Q: The target is a DUF1488 domain-containing protein from Ferrimonas: MNQQILFNDQLSVNWPQQWIEFTAMVAGQRVGCFIALPTLAHLSDTDIGNEEQAIQAFERLRFDLEEEAETLIEEENFDAQGRIWLHHPAI

The starting binder is this nanobody, with both chains numbered sequentially: QLQLVESGGGLVQAGGSMRLSCAASGSIDGMLNGWHRQAPGKQRELVAAILLGGKSYDDSVKGRFTISRDNTKNTVYLQMNSLKVEDTAVYYCARRDPPEPTYEEYWGQGTQVTVSS

A: Every structure and outcome here is a computed prediction, with no binding measurements behind it.

Q: Tell me what L51W in the binder does to affinity for the target.

A: It lowers predicted affinity sharply. L51, in CDR2, rests against P38 on a target helix, and with tryptophan there the nanobody has no reliable placement. The double ring may be too bulky, though there are no new contacts to check that against. The starting sequence remains the current lead.

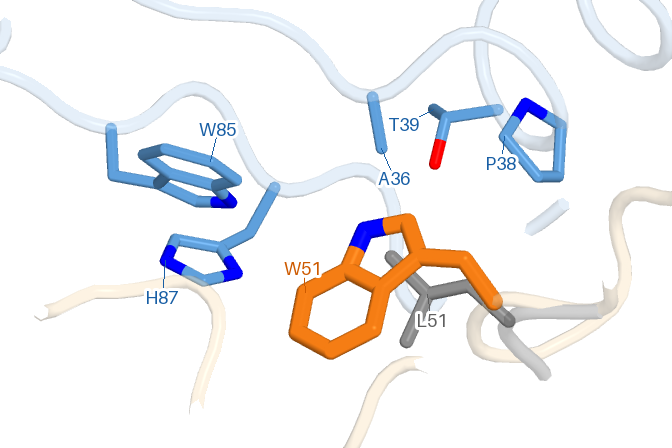
L51W beside target A36, P38, T39, W85 and H87, with the old side chain gray, the new one orange and target residues blue. Here and below, any dashes link polar atoms that lie close in one sampled model; only those that persist from model to model count as bonds in the text.

Q: Is L51G likely to hurt the interaction?

A: Yes, it is predicted to hurt badly, and the binding arrangement again becomes uncertain. Glycine removes the side chain that meets target P38 and makes the backbone more flexible. Either effect could contribute, so the current lead keeps leucine.

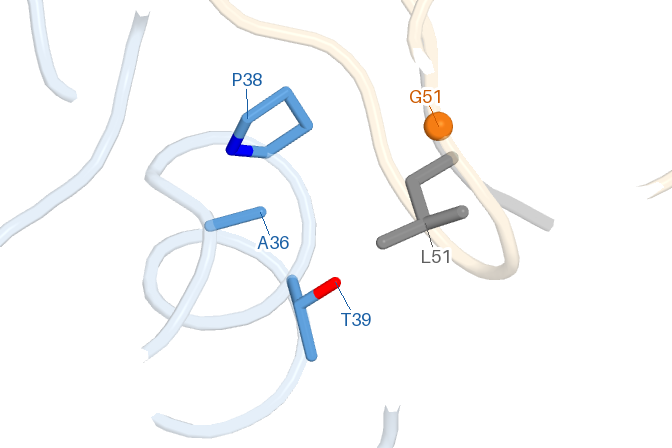
L51G with target A36, P38 and T39.

Q: If I drop D58I from the panel, would I miss a better binder?

A: No, drop it; predicted binding declines steeply. D58 in CDR2 hydrogen-bonds to target W15, whereas the isoleucine design has no dependable position on the target. An isoleucine side chain cannot make that bond, but this result alone doesn't show that the bond is essential.

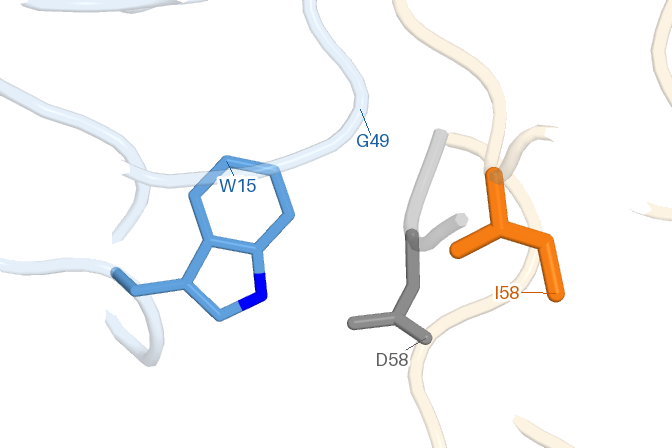
D58I with target W15 and G49.

Q: Does Y103I make the binder–target association less stable?

A: Yes, the modelled association is less stable, so tyrosine stays. Y103 in CDR3 has no consistent target contact. Isoleucine just grazes target Q17, and binder P98 gains packing against target H88. Those contacts don't explain the decline.

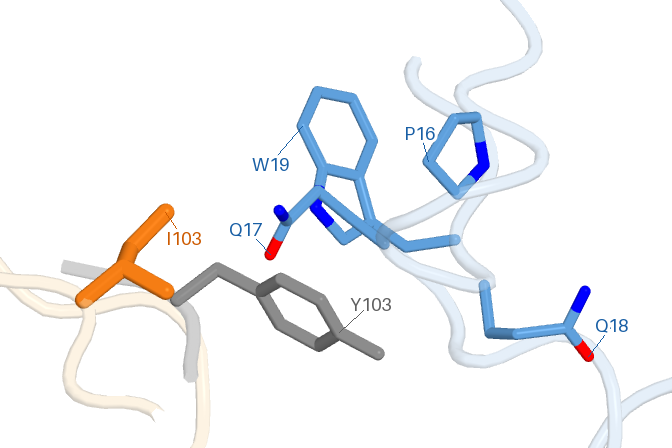
Y103I with target P16, Q17, Q18 and W19.

Q: Is the effect of L52F on affinity positive, negative, or null?

A: Positive, in the prediction. Leucine at this CDR2 position lies against target H88, while phenylalanine meets P89 and I91 farther along the same loop. Both offer nonpolar surfaces that plausibly suit a broad hydrophobic ring. The L52F design becomes the current lead.

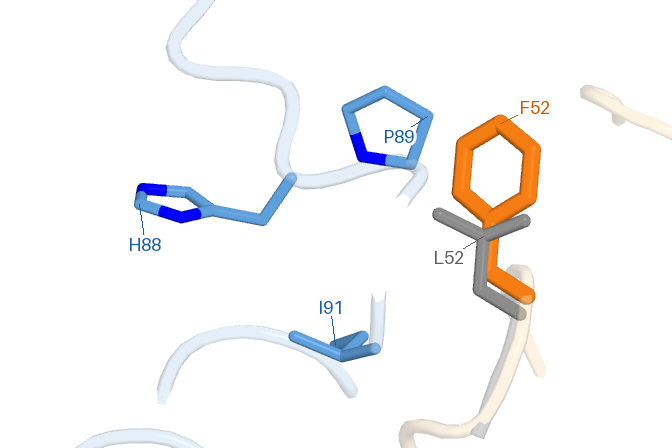
L52F with target H88, P89 and I91.

Q: Tell me what F52V does to that design's affinity.

A: It leaves predicted affinity about unchanged. Valine gives up the ring's packing against target P89 and I91, only brushing P89. Meanwhile, binder L51 settles against target P38, and binder P99 against target P89. These gains may compensate for the smaller side chain. With no clear advantage to switching, the current lead keeps F52.

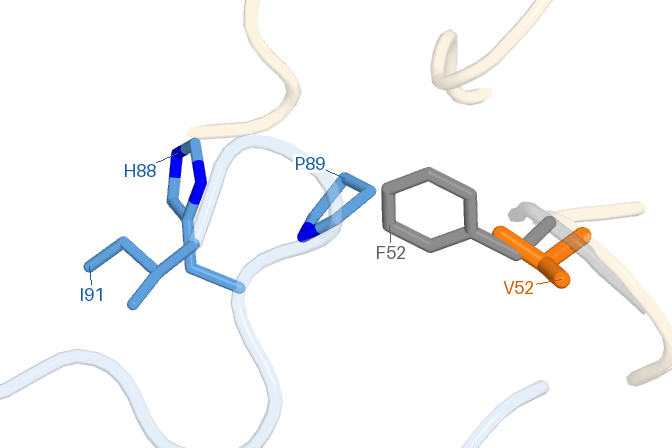
F52V with target H88, P89 and I91.

Q: Is G54T likely to hurt the interaction with the target?

A: Yes, severely, according to the prediction. G54 in CDR2 sits just within reach of target P38, H42 and I91, and the threonine design yields no trustworthy complex. A branched side chain might crowd this spot or disfavor a backbone shape that glycine allows. G54 stays.

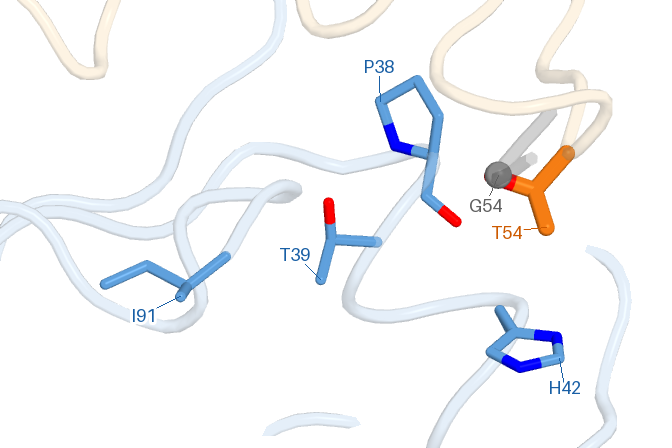
G54T with target P38, T39, H42 and I91.

Q: Would leaving D58V out mean missing a better binder?

A: No, it is expected to bind about the same, and D58 is retained. Valine replaces the hydrogen bond to target W15 with packing against it, while binder T102 loses its packing against target R83. The bond therefore looks replaceable here. The contacts don't explain why the similar isoleucine fares so much worse, though that design also lacks L52F.

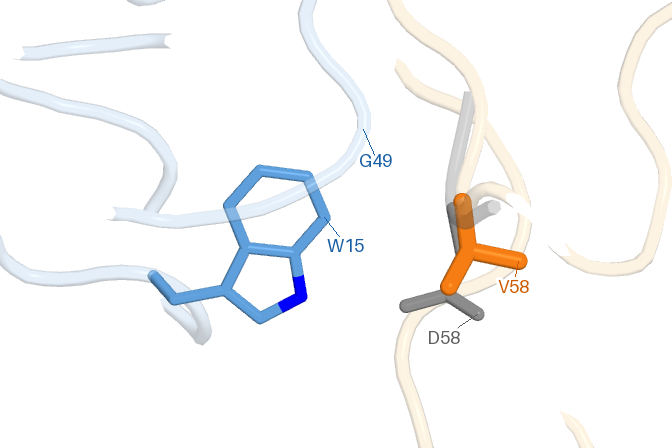
D58V with target W15 and G49.

Q: Does L32Q make the association less stable?

A: Yes, its computed stability falls. L32 in CDR1 lightly touches target Q17, Q18 and A36. Glutamine hydrogen-bonds to the Q17 backbone, binder R96 also bonds to Q17, and binder L51 and F52 gain packing against target P38 and H88, respectively.

However, CDR3 loses the packing of E100 against target W85 and of P101 against target W19, along with T102's hydrogen bond to target R83. Those losses seem to outweigh the gains, so a new bond has to be judged with the whole interface in view. L32 stays.

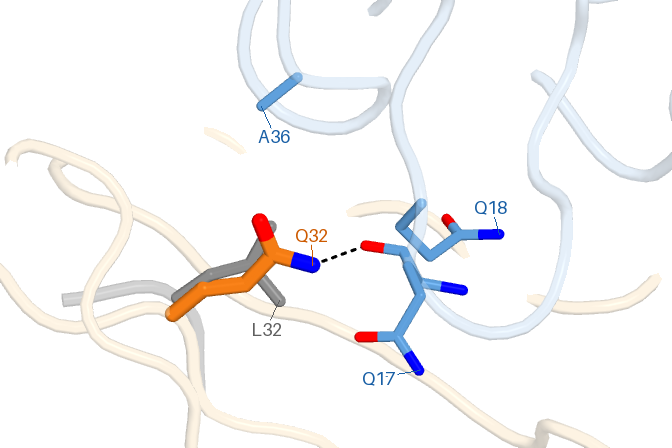
L32Q with target Q17, Q18 and A36.

Q: Is the effect of T102Q on affinity positive, negative, or null?

A: Essentially null, as modelled. T102 in CDR3 hydrogen-bonds to target R83 and lies against it. The longer glutamine instead bonds to D79 and leans on Q81, both in a target loop, while binder P101 loses its packing against R83. It looks like an even trade, and the current lead is unchanged.

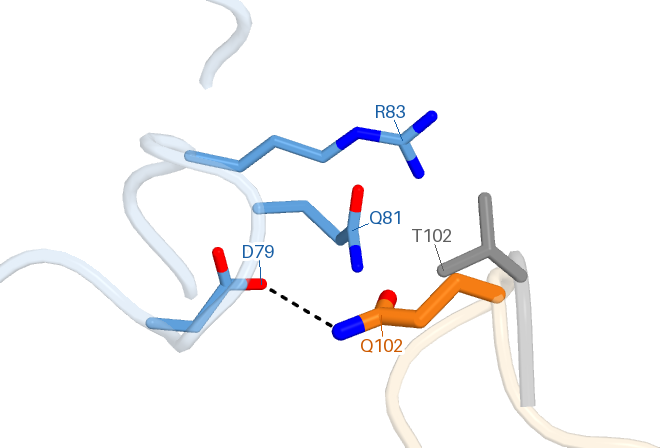
T102Q with target D79, Q81 and R83.

Q: Tell me what T102G does to affinity.

A: It raises predicted affinity. Glycine gives up threonine's hydrogen bond and packing with target R83, leaving only a faint contact, but the backbone of neighboring binder P101 now hydrogen-bonds to that arginine. Glycine's flexibility may let the loop turn a backbone carbonyl toward it. The current lead now carries L52F+T102G.

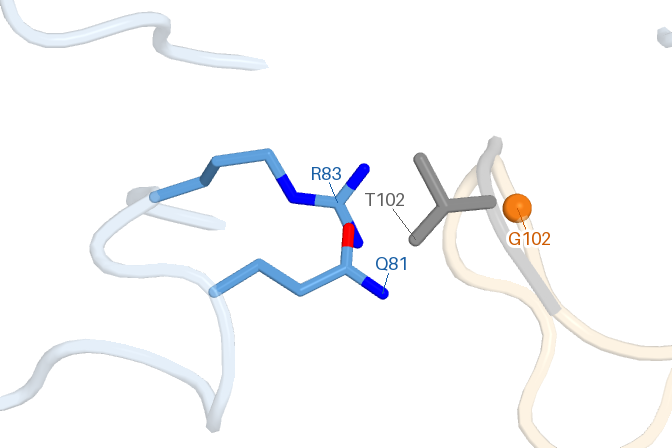
T102G with target Q81 and R83.

Q: Is K55Y likely to hurt the interaction?

A: Yes, it is predicted to weaken it. Lysine and tyrosine at this CDR2 position both only skim target P38 and A41, so the ring adds no firm packing. Elsewhere, binder P99 loses its contact with target W85, which suggests an indirect cost in CDR3. K55 stays.

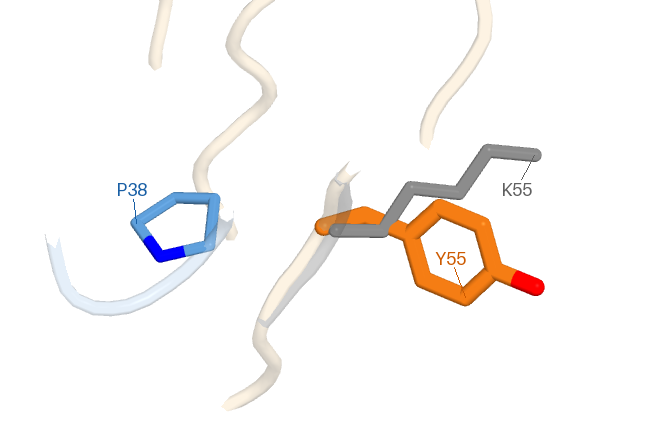
K55Y with target P38.

Q: If I drop L51Y from the panel, would I miss a better binder?

A: Yes, keep it; it is predicted to bind better. In the current lead, L51 only grazes target A36, P38 and T39. Tyrosine fits against A36, P38 and H87 and hydrogen-bonds to W85 and H87. Binder D58 and E100 also gain packing against target W15 and D79, respectively, although binder F52 loses target I91.

A single ring tipped with a hydroxyl seems to suit this partly polar site. Glycine offers neither feature, and tryptophan is wider and lacks the hydroxyl, though both of those designs use the starting background. The current lead becomes L51Y+L52F+T102G.

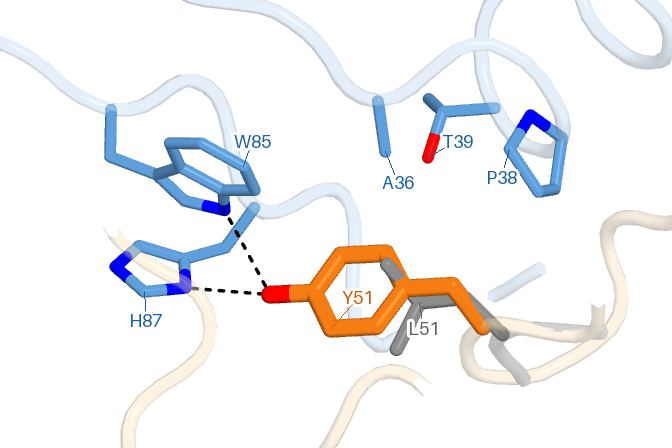
L51Y with target A36, P38, T39, W85 and H87.

Q: Does S56D make the association less stable?

A: Yes, far less stable in the prediction. S56 in CDR2 hydrogen-bonds to target Q18 and nestles against P38. With aspartate, no convincing bound arrangement emerges. A larger, charged group may be hard to accommodate where a small neutral hydroxyl fits, and the current lead keeps serine.

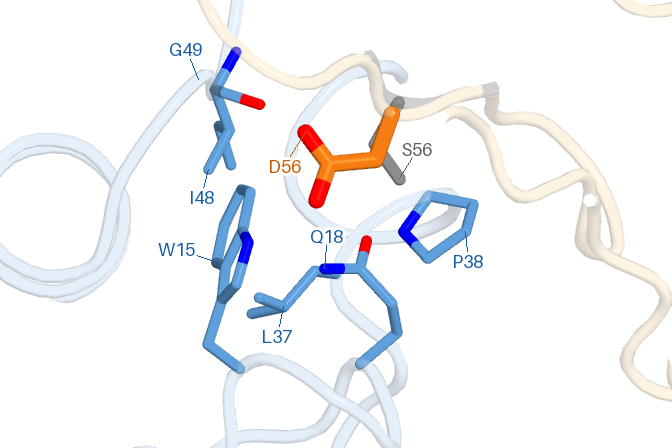
S56D, laid onto the earlier design's pose, with target W15, Q18, L37, P38, I48 and G49.

Q: Is the effect of Y103K on affinity positive, negative, or null?

A: About null, by prediction. In the current lead, Y103 brushes target A80, Q81 and R83, while lysine finds no lasting partner. Binder E100 loses its packing against target D79 and W85, and binder P101 loses its backbone bond to R83. The contacts don't explain why this costs so little. Y103 is retained.

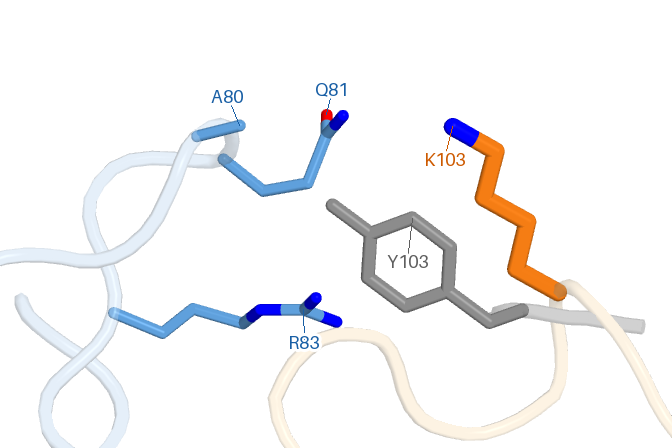
Y103K with target A80, Q81 and R83.

Q: Tell me what G54L does to affinity.

A: It lowers predicted affinity. Leucine presses against target P38, T39, H42 and I91, which glycine scarcely reaches, but binder Y51 loses its packing against target H87, as does binder E100 against target D79. As with threonine, a side chain here may disturb how CDR2 sits, even when it makes contacts of its own. G54 stays.

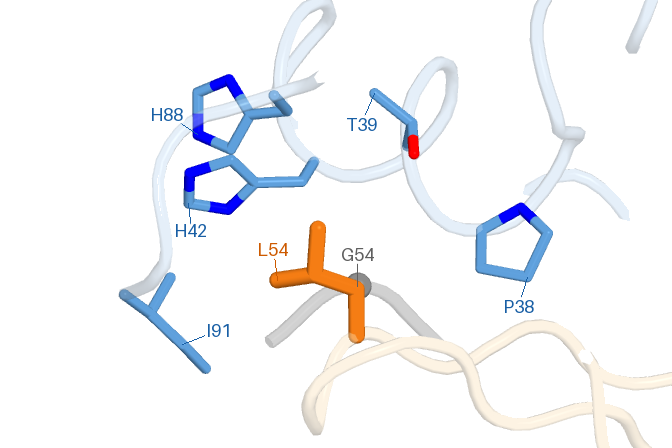
G54L with target P38, T39, H42, H88 and I91.

Q: Would leaving S56G out mean missing a better binder?

A: No, drop it; predicted binding declines sharply. Glycine loses serine's hydrogen bond to target Q18 and keeps only a glancing contact with P38. Binder E100 also comes away from target D79. Together with S56D, this suggests that the site needs both serine's compact size and its hydroxyl.

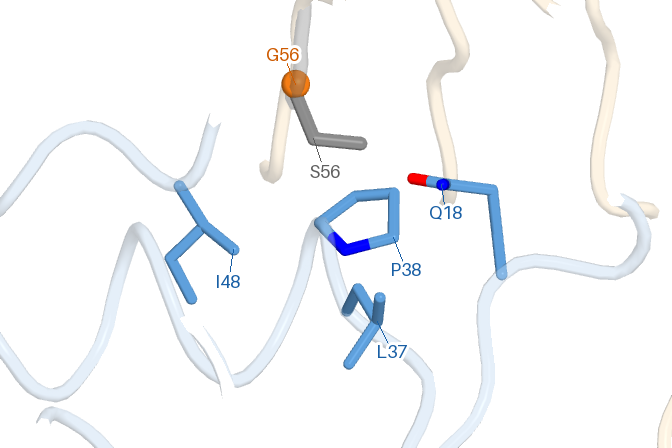
S56G with target Q18, L37, P38 and I48.

Q: Which design is best overall?

A: L51Y+L52F+T102G, which is predicted to bind far better than the start and has a confidently modelled interface. Its sequence is: QLQLVESGGGLVQAGGSMRLSCAASGSIDGMLNGWHRQAPGKQRELVAAIYFGGKSYDDSVKGRFTISRDNTKNTVYLQMNSLKVEDTAVYYCARRDPPEPGYEEYWGQGTQVTVSS

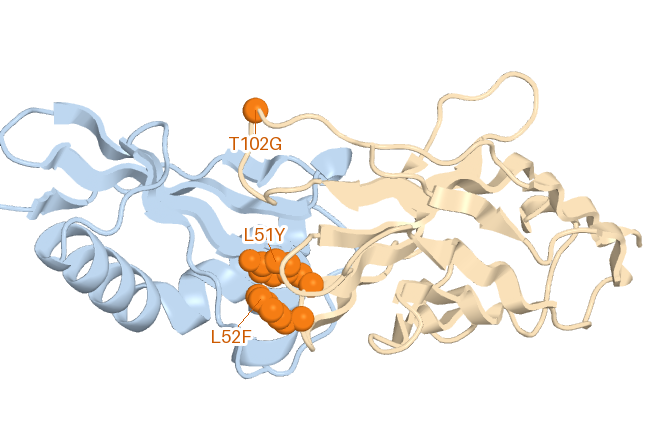
The whole final complex, with the target pale blue, the binder pale orange and the side chains that differ from the start as orange spheres.

Q: What does this target want from a binder?

A: The predictions favor a closely fitted CDR2. Position 51 does best with tyrosine, which combines packing against target A36, P38 and H87 with hydrogen bonds to W85 and H87. Position 52 suits a hydrophobic group near target P89, with phenylalanine ahead of leucine and valine about level with phenylalanine. Glycine is preferred at 54, and serine at 56, where it bonds to target Q18.

In CDR3, they favor glycine at 102, apparently because it helps binder P101 bond to target R83 through its backbone. That proline also lies against target W19, F34, R83 and W85. Binder P99 and E100 add packing against W85, and binder R96 bonds to the backbone of target Q17.

Target W15 accepts either a hydrogen-bonding aspartate or a packing valine at binder position 58. The framework contributes too, with L46 against target W15 and Q18, D59 bonding to target G49 and N50, and K62 against target D47, though no mutation tests these.

The predictions argue against tryptophan or glycine at 51, added bulk at 54, and aspartate or glycine at 56, as well as L32Q, K55Y, D58I and Y103I. Extra contacts at one position are not enough: the favored mutations seem to be those that let CDR2 and CDR3 sit well on the target together.